User: What surface does this nanobody cover on the DUF771 domain-containing protein from Limosilactobacillus fermentum?

Target: MMNKHKKHGGNEVLIELSESDYRRIAAELQPYLGQQPGVGWLRLADARPGLFANKSPTWIRTFIFDEFPEINIESGSEEAWVMNAHGKGKATQVYVPRARKWLDDHFDEIDWDAKL

Starting binder: QVQLQESGGGLVQAGGSLRLSCAASGSISSIDLMGWYRQAPGKQRELVAVIVGGNINYADSVKGRFTISRDNAKNTVYLQMDSLRPEDTAVYYCNAIVGEDPTGFYWGQGTQVTVSS

Expert: It covers a hydrophobic patch formed by the target's Trp41, Ile73, Met83 and Tyr95, along with the polar Glu74, Asn84, Lys90 and Arg98. All three CDR loops and part of the framework take part. Numbering is sequential along each chain, not an antibody scheme. Every structure and outcome here comes from computational prediction rather than measurement.

User: Is Asp32Met with Leu33Trp likely to harm binding?

Expert: Yes, it is predicted to be very harmful. In the starting CDR1, Asp32 hydrogen-bonds to target Tyr95 and, through its backbone, Trp41, while Leu33 rests against target Trp41 and Ile73. The variant has no reliable placement. Losing the carboxylate or crowding the patch with tryptophan could be responsible.

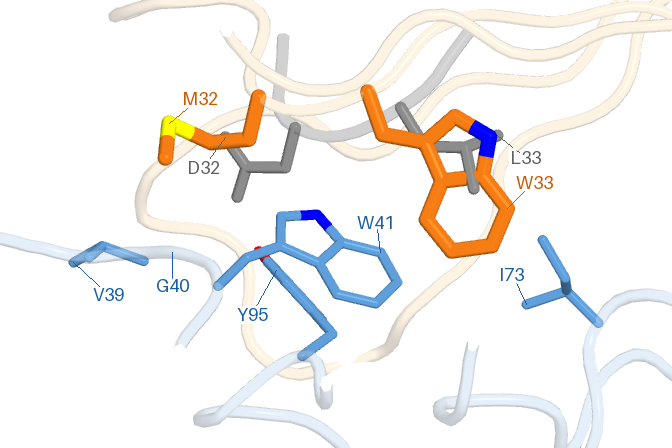
Asp32Met and Leu33Trp near target Trp41, Ile73 and Tyr95, with old side chains gray, new ones orange and target residues blue. Dashes in these pictures mark polar contacts in a single prediction; the text follows the consensus of the predictions, so the two can differ.

User: With Leu33Pro, Asn57Tyr and Pro102Phe, would the complex be more or less stable?

Expert: Much less stable, by prediction. Asn57 in CDR2 hydrogen-bonds to target Asn84 and Lys90, and Pro102 in CDR3 lies against target Tyr95 and Pro97. No dependable pose emerges for the variant. Tyrosine may not reproduce the amide's bonds, and proline may distort CDR1.

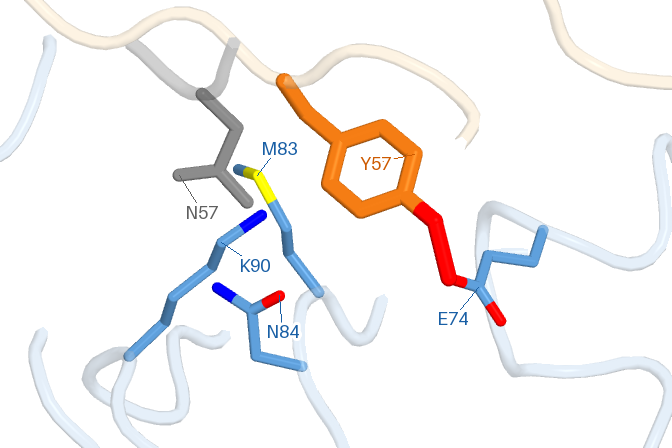
Asn57Tyr beside target Met83, Asn84 and Lys90.

User: Does Leu33Phe with Phe105Ser make a better binder?

Expert: Yes, a better one in the prediction, and both mutations are carried forward. Phe33 meets target Trp41 and Ile73 as leucine does. In CDR3, Phe105 lies against target Ser77, Glu78 and Arg98, whereas serine keeps the Glu78 contact and hydrogen-bonds to Arg98. Binder Leu47 also reaches target Ile73. A hydroxyl plausibly suits this charged spot, though neither mutation is tested alone.

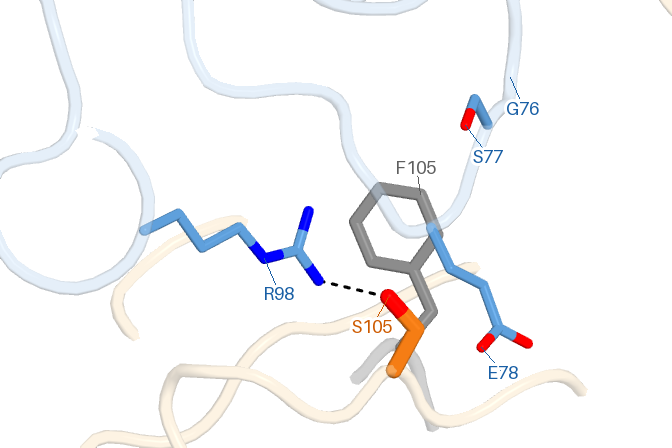
Phe105Ser beside target Ser77, Glu78 and Arg98.

User: Are Ile56Trp, Pro102Met and Ser105Tyr likely to hurt?

Expert: Yes, the expected harm is large. Ile56 in CDR2 bonds to target Lys90 through its backbone, so a larger side chain has no obvious benefit. Tyrosine may also forfeit Ser105's bond to target Arg98, but the variant's position is too uncertain to tell.

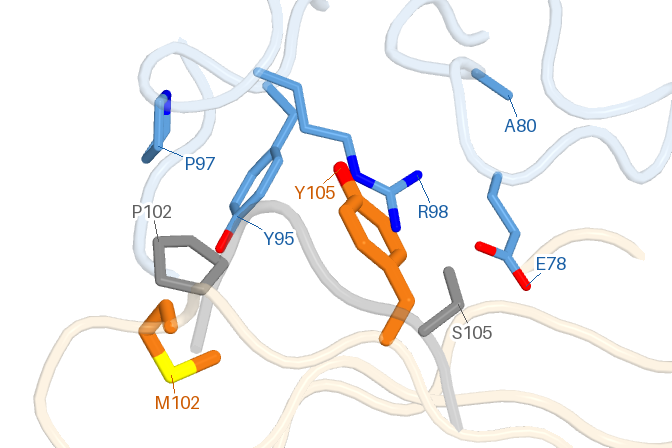
Pro102Met and Ser105Tyr, laid onto the earlier design's pose, near target Glu78, Tyr95, Pro97 and Arg98.

User: Would Pro102Ile with Ser105Gln raise or lower the complex's stability?

Expert: It is predicted to lower it sharply. Pro102 contacts target Tyr95 and Pro97, and both its backbone and Ser105 bond to target Arg98. Replacing a rigid proline and a compact serine might unsettle this stretch of CDR3, although there is no trustworthy pose to check.

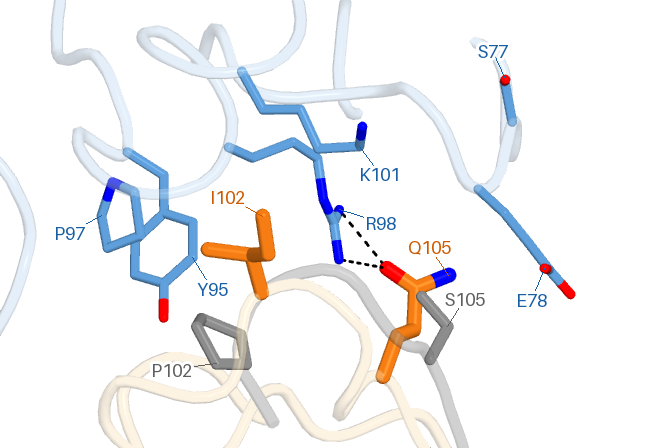
Pro102Ile and Ser105Gln near target Glu78, Tyr95, Pro97 and Arg98.

User: Is the Phe33Ile, Asn55Thr variant better than the best design so far?

Expert: No, it is modelled as a far poorer binder. Ile33 loses the phenyl ring's contacts with target Trp41 and Ile73, and neighbouring binder Asp32 loses its hydrogen bonds. In CDR2, Thr55 trades a bond to the target's Gln36 backbone for one to Gln93 and contact with Met83. Those gains apparently cannot make up for a loosened CDR1.

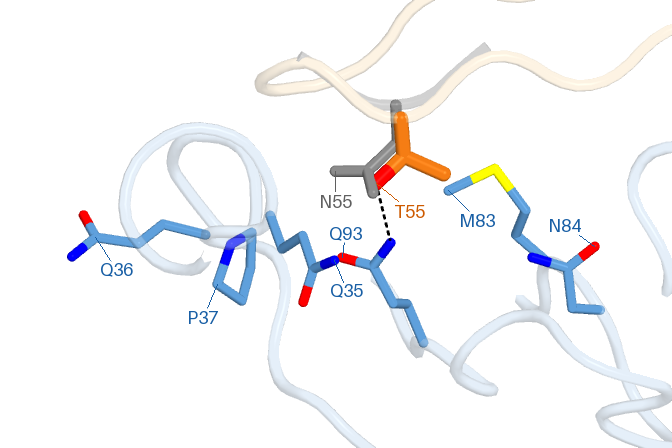
Asn55Thr among target Gln36, Met83 and Gln93.

User: Is Phe33Leu with Thr103Ser likely to be harmful?

Expert: No, it is predicted to be neutral, and the best design so far stays. Leucine still meets target Trp41 and Ile73, suggesting that either side chain serves. In CDR3, Ser103 gives up threonine's contact with target Lys101 and only grazes Glu78 and Arg98. Binder Leu47 loses target Ile73, with no evident net cost.

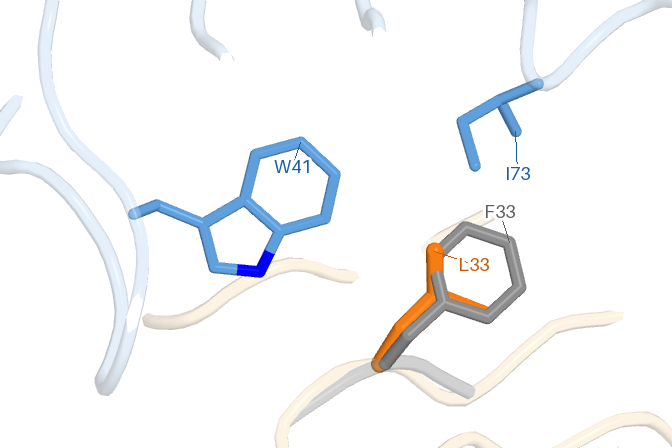
Phe33Leu against target Trp41 and Ile73.

User: If Val50Ile and Asn57Arg go in, is the complex more or less stable?

Expert: Less stable, as computed. In CDR2, residue 50 shifts from target Ile73 to Met83. Arg57 forms a salt bridge with target Glu74 and keeps the bond to Asn84, but loses Lys90. Binder Phe33 also parts from target Trp41, and binder Leu47 from target Ile73. The disturbed packing may outweigh the new charge pair.

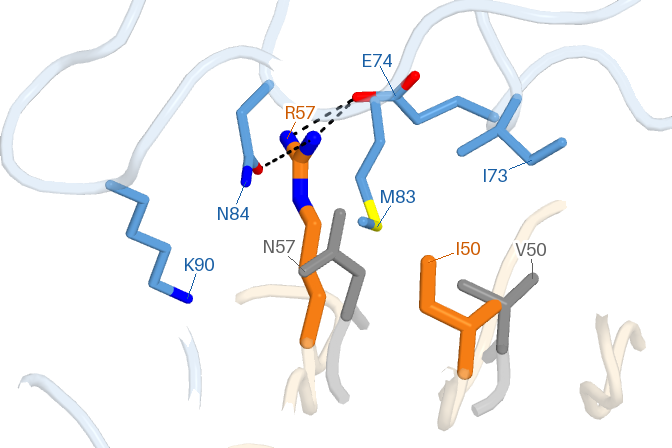
Asn57Arg and Val50Ile near target Ile73, Glu74, Met83 and Asn84.

User: Do Val50Tyr and Ile97Gln give a better binder?

Expert: No, predicted binding is far poorer, with no convincing arrangement of the complex. Val50 touches target Ile73, and Ile97 in CDR3 sits against target Tyr95 and Arg98. Tyrosine may be too bulky for the first site, and glutamine too polar for the second.

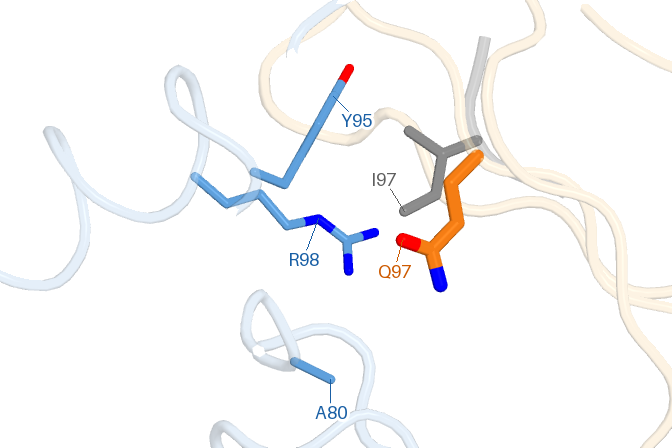
Ile97Gln, laid onto the earlier design's pose, near target Ala80, Tyr95 and Arg98.

User: Would Val50Ile, Val52Ser and Val98Thr damage binding?

Expert: Yes, severe damage is expected. Val52 in CDR2 covers target Trp41 and Met83, while Val98 in CDR3 only brushes target Tyr95. The variant cannot be placed reliably. Serine probably strips away useful hydrophobic contact, but Val50Ile, already part of a poorer variant, may share the blame.

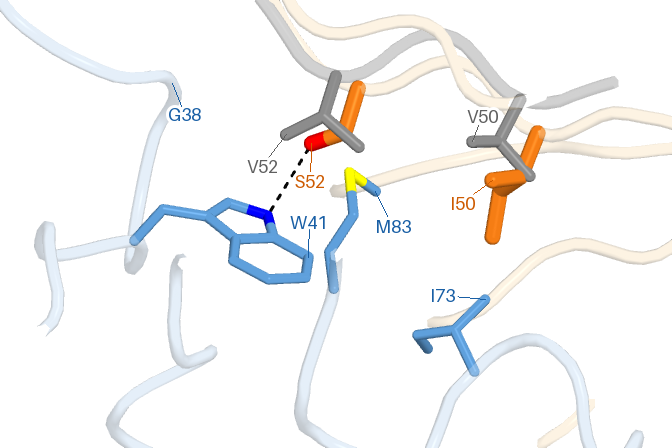
Val52Ser and Val50Ile near target Trp41, Ile73 and Met83.

User: Would Asp32Val with Phe33Lys leave the complex more or less stable?

Expert: Far less stable, the prediction says. Valine cannot make Asp32's side-chain bond to target Tyr95, and lysine puts a charge where Phe33 meets target Trp41 and Ile73. Burying an unpaired charge is costly, a plausible explanation in the absence of a settled pose.

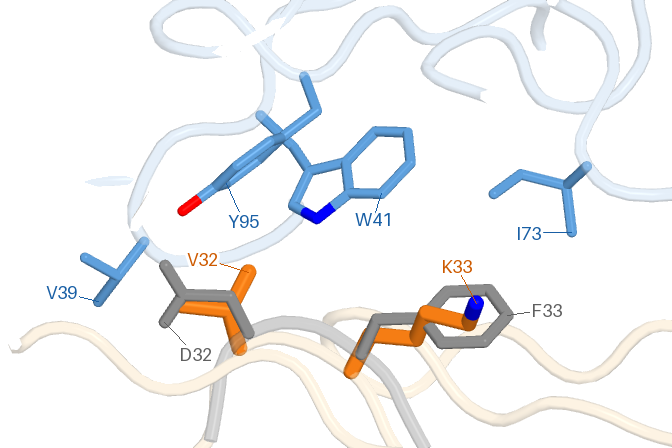
Asp32Val and Phe33Lys near target Val39, Trp41, Ile73 and Tyr95.

User: Is the version with Phe33Asn, Asn55Met and Ile56Val a better binder?

Expert: No, it is computed to be much poorer, and its placement is unresolved. Asparagine offers target Trp41 and Ile73 little nonpolar surface, and methionine cannot replace Asn55's bond to the target's Gln36 backbone. Valine could in principle keep residue 56's backbone bond, making it the less likely cause.

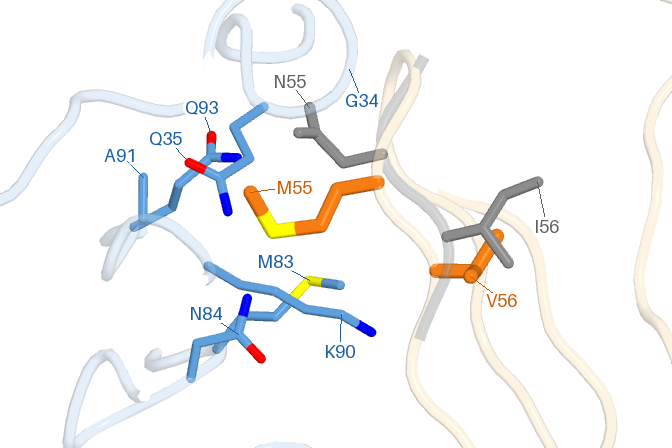
Asn55Met and Ile56Val near target Gln35, Met83 and Lys90.

User: Is Val52Leu with Val98Gly likely to harm binding?

Expert: No, it is predicted to help, and both mutations join the best design so far. Leu52 keeps target Trp41 and Met83 and extends to Gln93, while residue 98 still only skims target Tyr95. CDR1 adjusts too: Ser30 meets target Val39, and Asp32 exchanges its bonds to target Trp41 and Tyr95 for one to the Val39 backbone. Leucine may fill the patch better, or glycine may let CDR3 relax.

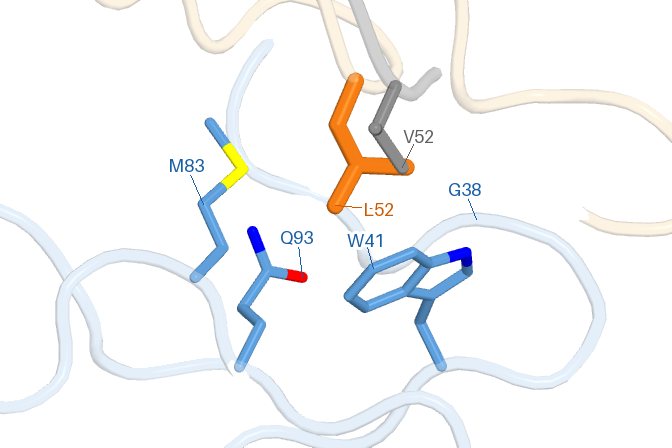
Val52Leu against target Trp41, Met83 and Gln93.

User: With Asp32Tyr, Gly54Asn and Pro102Phe, does stability rise or fall?

Expert: Predicted stability falls steeply. Tyr32 touches target Gly38 and Val39 but lacks aspartate's bond to the Val39 backbone. Asn54 in CDR2 makes no lasting contact, where glycine grazes target Gly34. Phe102 keeps proline's backbone bond to target Tyr95 and its contact with Pro97. The lost bond may matter, but these small changes hardly explain so large a drop.

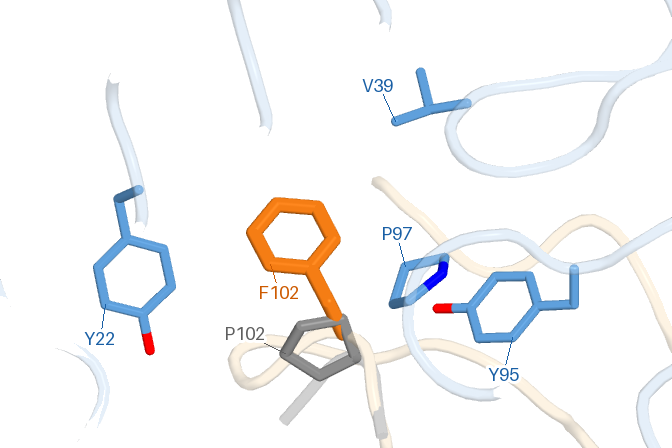
Pro102Phe near target Tyr95 and Pro97, with the old binder laid onto the new pose.

User: Does Val50Thr with Ile97Arg improve on the best design so far?

Expert: No, it is expected to bind far more weakly. Ile97 now lies against target Trp41 and Tyr95. Arginine leaves both, touching target Ile73 and bonding to the Ser77 and Ala80 backbones, while Thr50 makes little contact. In the binder's framework, Arg45 loses its bond to target Gly76 and Leu47 loses target Ile73. The new polar bonds seem a poor exchange.

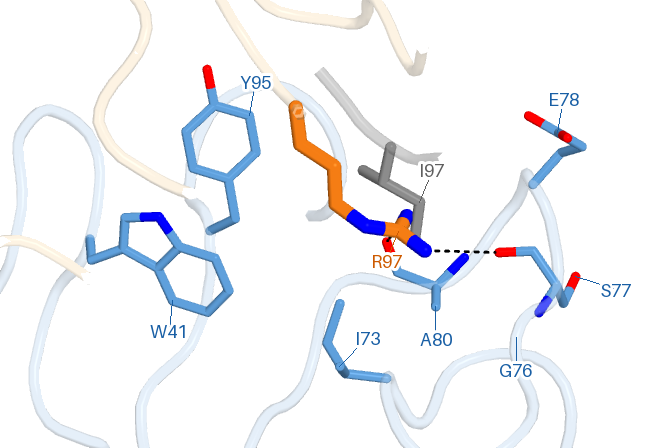
Ile97Arg among target Trp41, Ile73, Ser77, Ala80 and Tyr95.

User: Are Gly54Asn, Ile97Phe and Pro102Leu likely to be harmful?

Expert: No, they are predicted to be beneficial together, and all are kept. Phe97 retains target Trp41 and Tyr95 and adds Ile73 and Arg98. Leu102 preserves proline's contacts, and Asn54 has no steady partner. A few contacts lapse, including binder Gly104's backbone bond to target Arg98 and binder Leu52's reach to target Gln93. An aromatic ring spanning the patch is the likeliest source of the gain, though no variant isolates it.

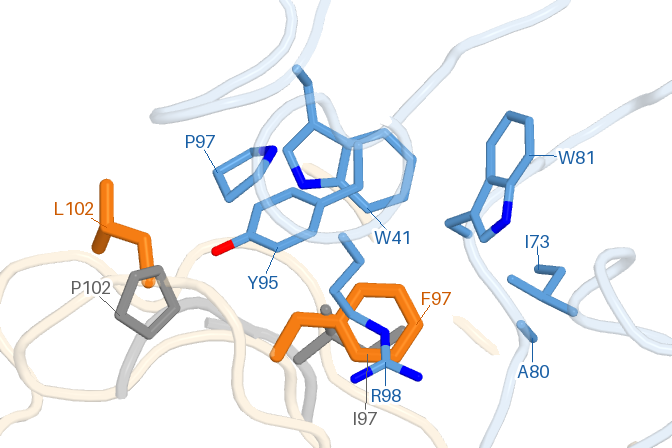
Ile97Phe and Pro102Leu among target Trp41, Ile73, Tyr95, Pro97 and Arg98.

User: Which design is best overall?

Expert: The one carrying Leu33Phe, Val52Leu, Gly54Asn, Ile97Phe, Val98Gly, Pro102Leu and Phe105Ser. It is predicted to bind far better than the start, with a confidently modelled interface.

Final binder: QVQLQESGGGLVQAGGSLRLSCAASGSISSIDFMGWYRQAPGKQRELVAVILGNNINYADSVKGRFTISRDNAKNTVYLQMDSLRPEDTAVYYCNAFGGEDLTGSYWGQGTQVTVSS

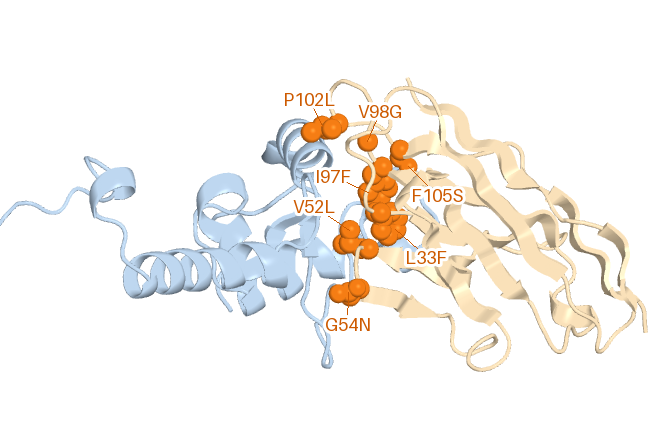
The whole final complex, with the target pale blue, the binder pale orange and side chains that differ from the start as orange spheres.

User: What does this target want from a binder?

Expert: The predictions favor hydrophobic cover for target Trp41, Ile73, Met83 and Tyr95. On the binder, that means phenylalanine or leucine at 33, leucine at 52, phenylalanine at 97 and a small valine at 50. Shape seems to count too, since variants with isoleucine or tryptophan at 33 fare badly.

Around that core, they favor keeping the hydrogen bonds from binder Asp32 to the target's Val39 backbone, from binder Asn57 to target Asn84 and Lys90, and from framework Tyr37 and Arg45 to the target backbone at Ile73 and Gly76. Proline or leucine fits binder position 102 beside target Pro97, and the better designs carry a small serine at 105.

They disfavor polar or charged residues at binder positions 33, 52 and 97, and replacements for Asp32, Val50 or Asn57, even when a new salt bridge forms. Because every variant combines mutations, each preference remains an inference.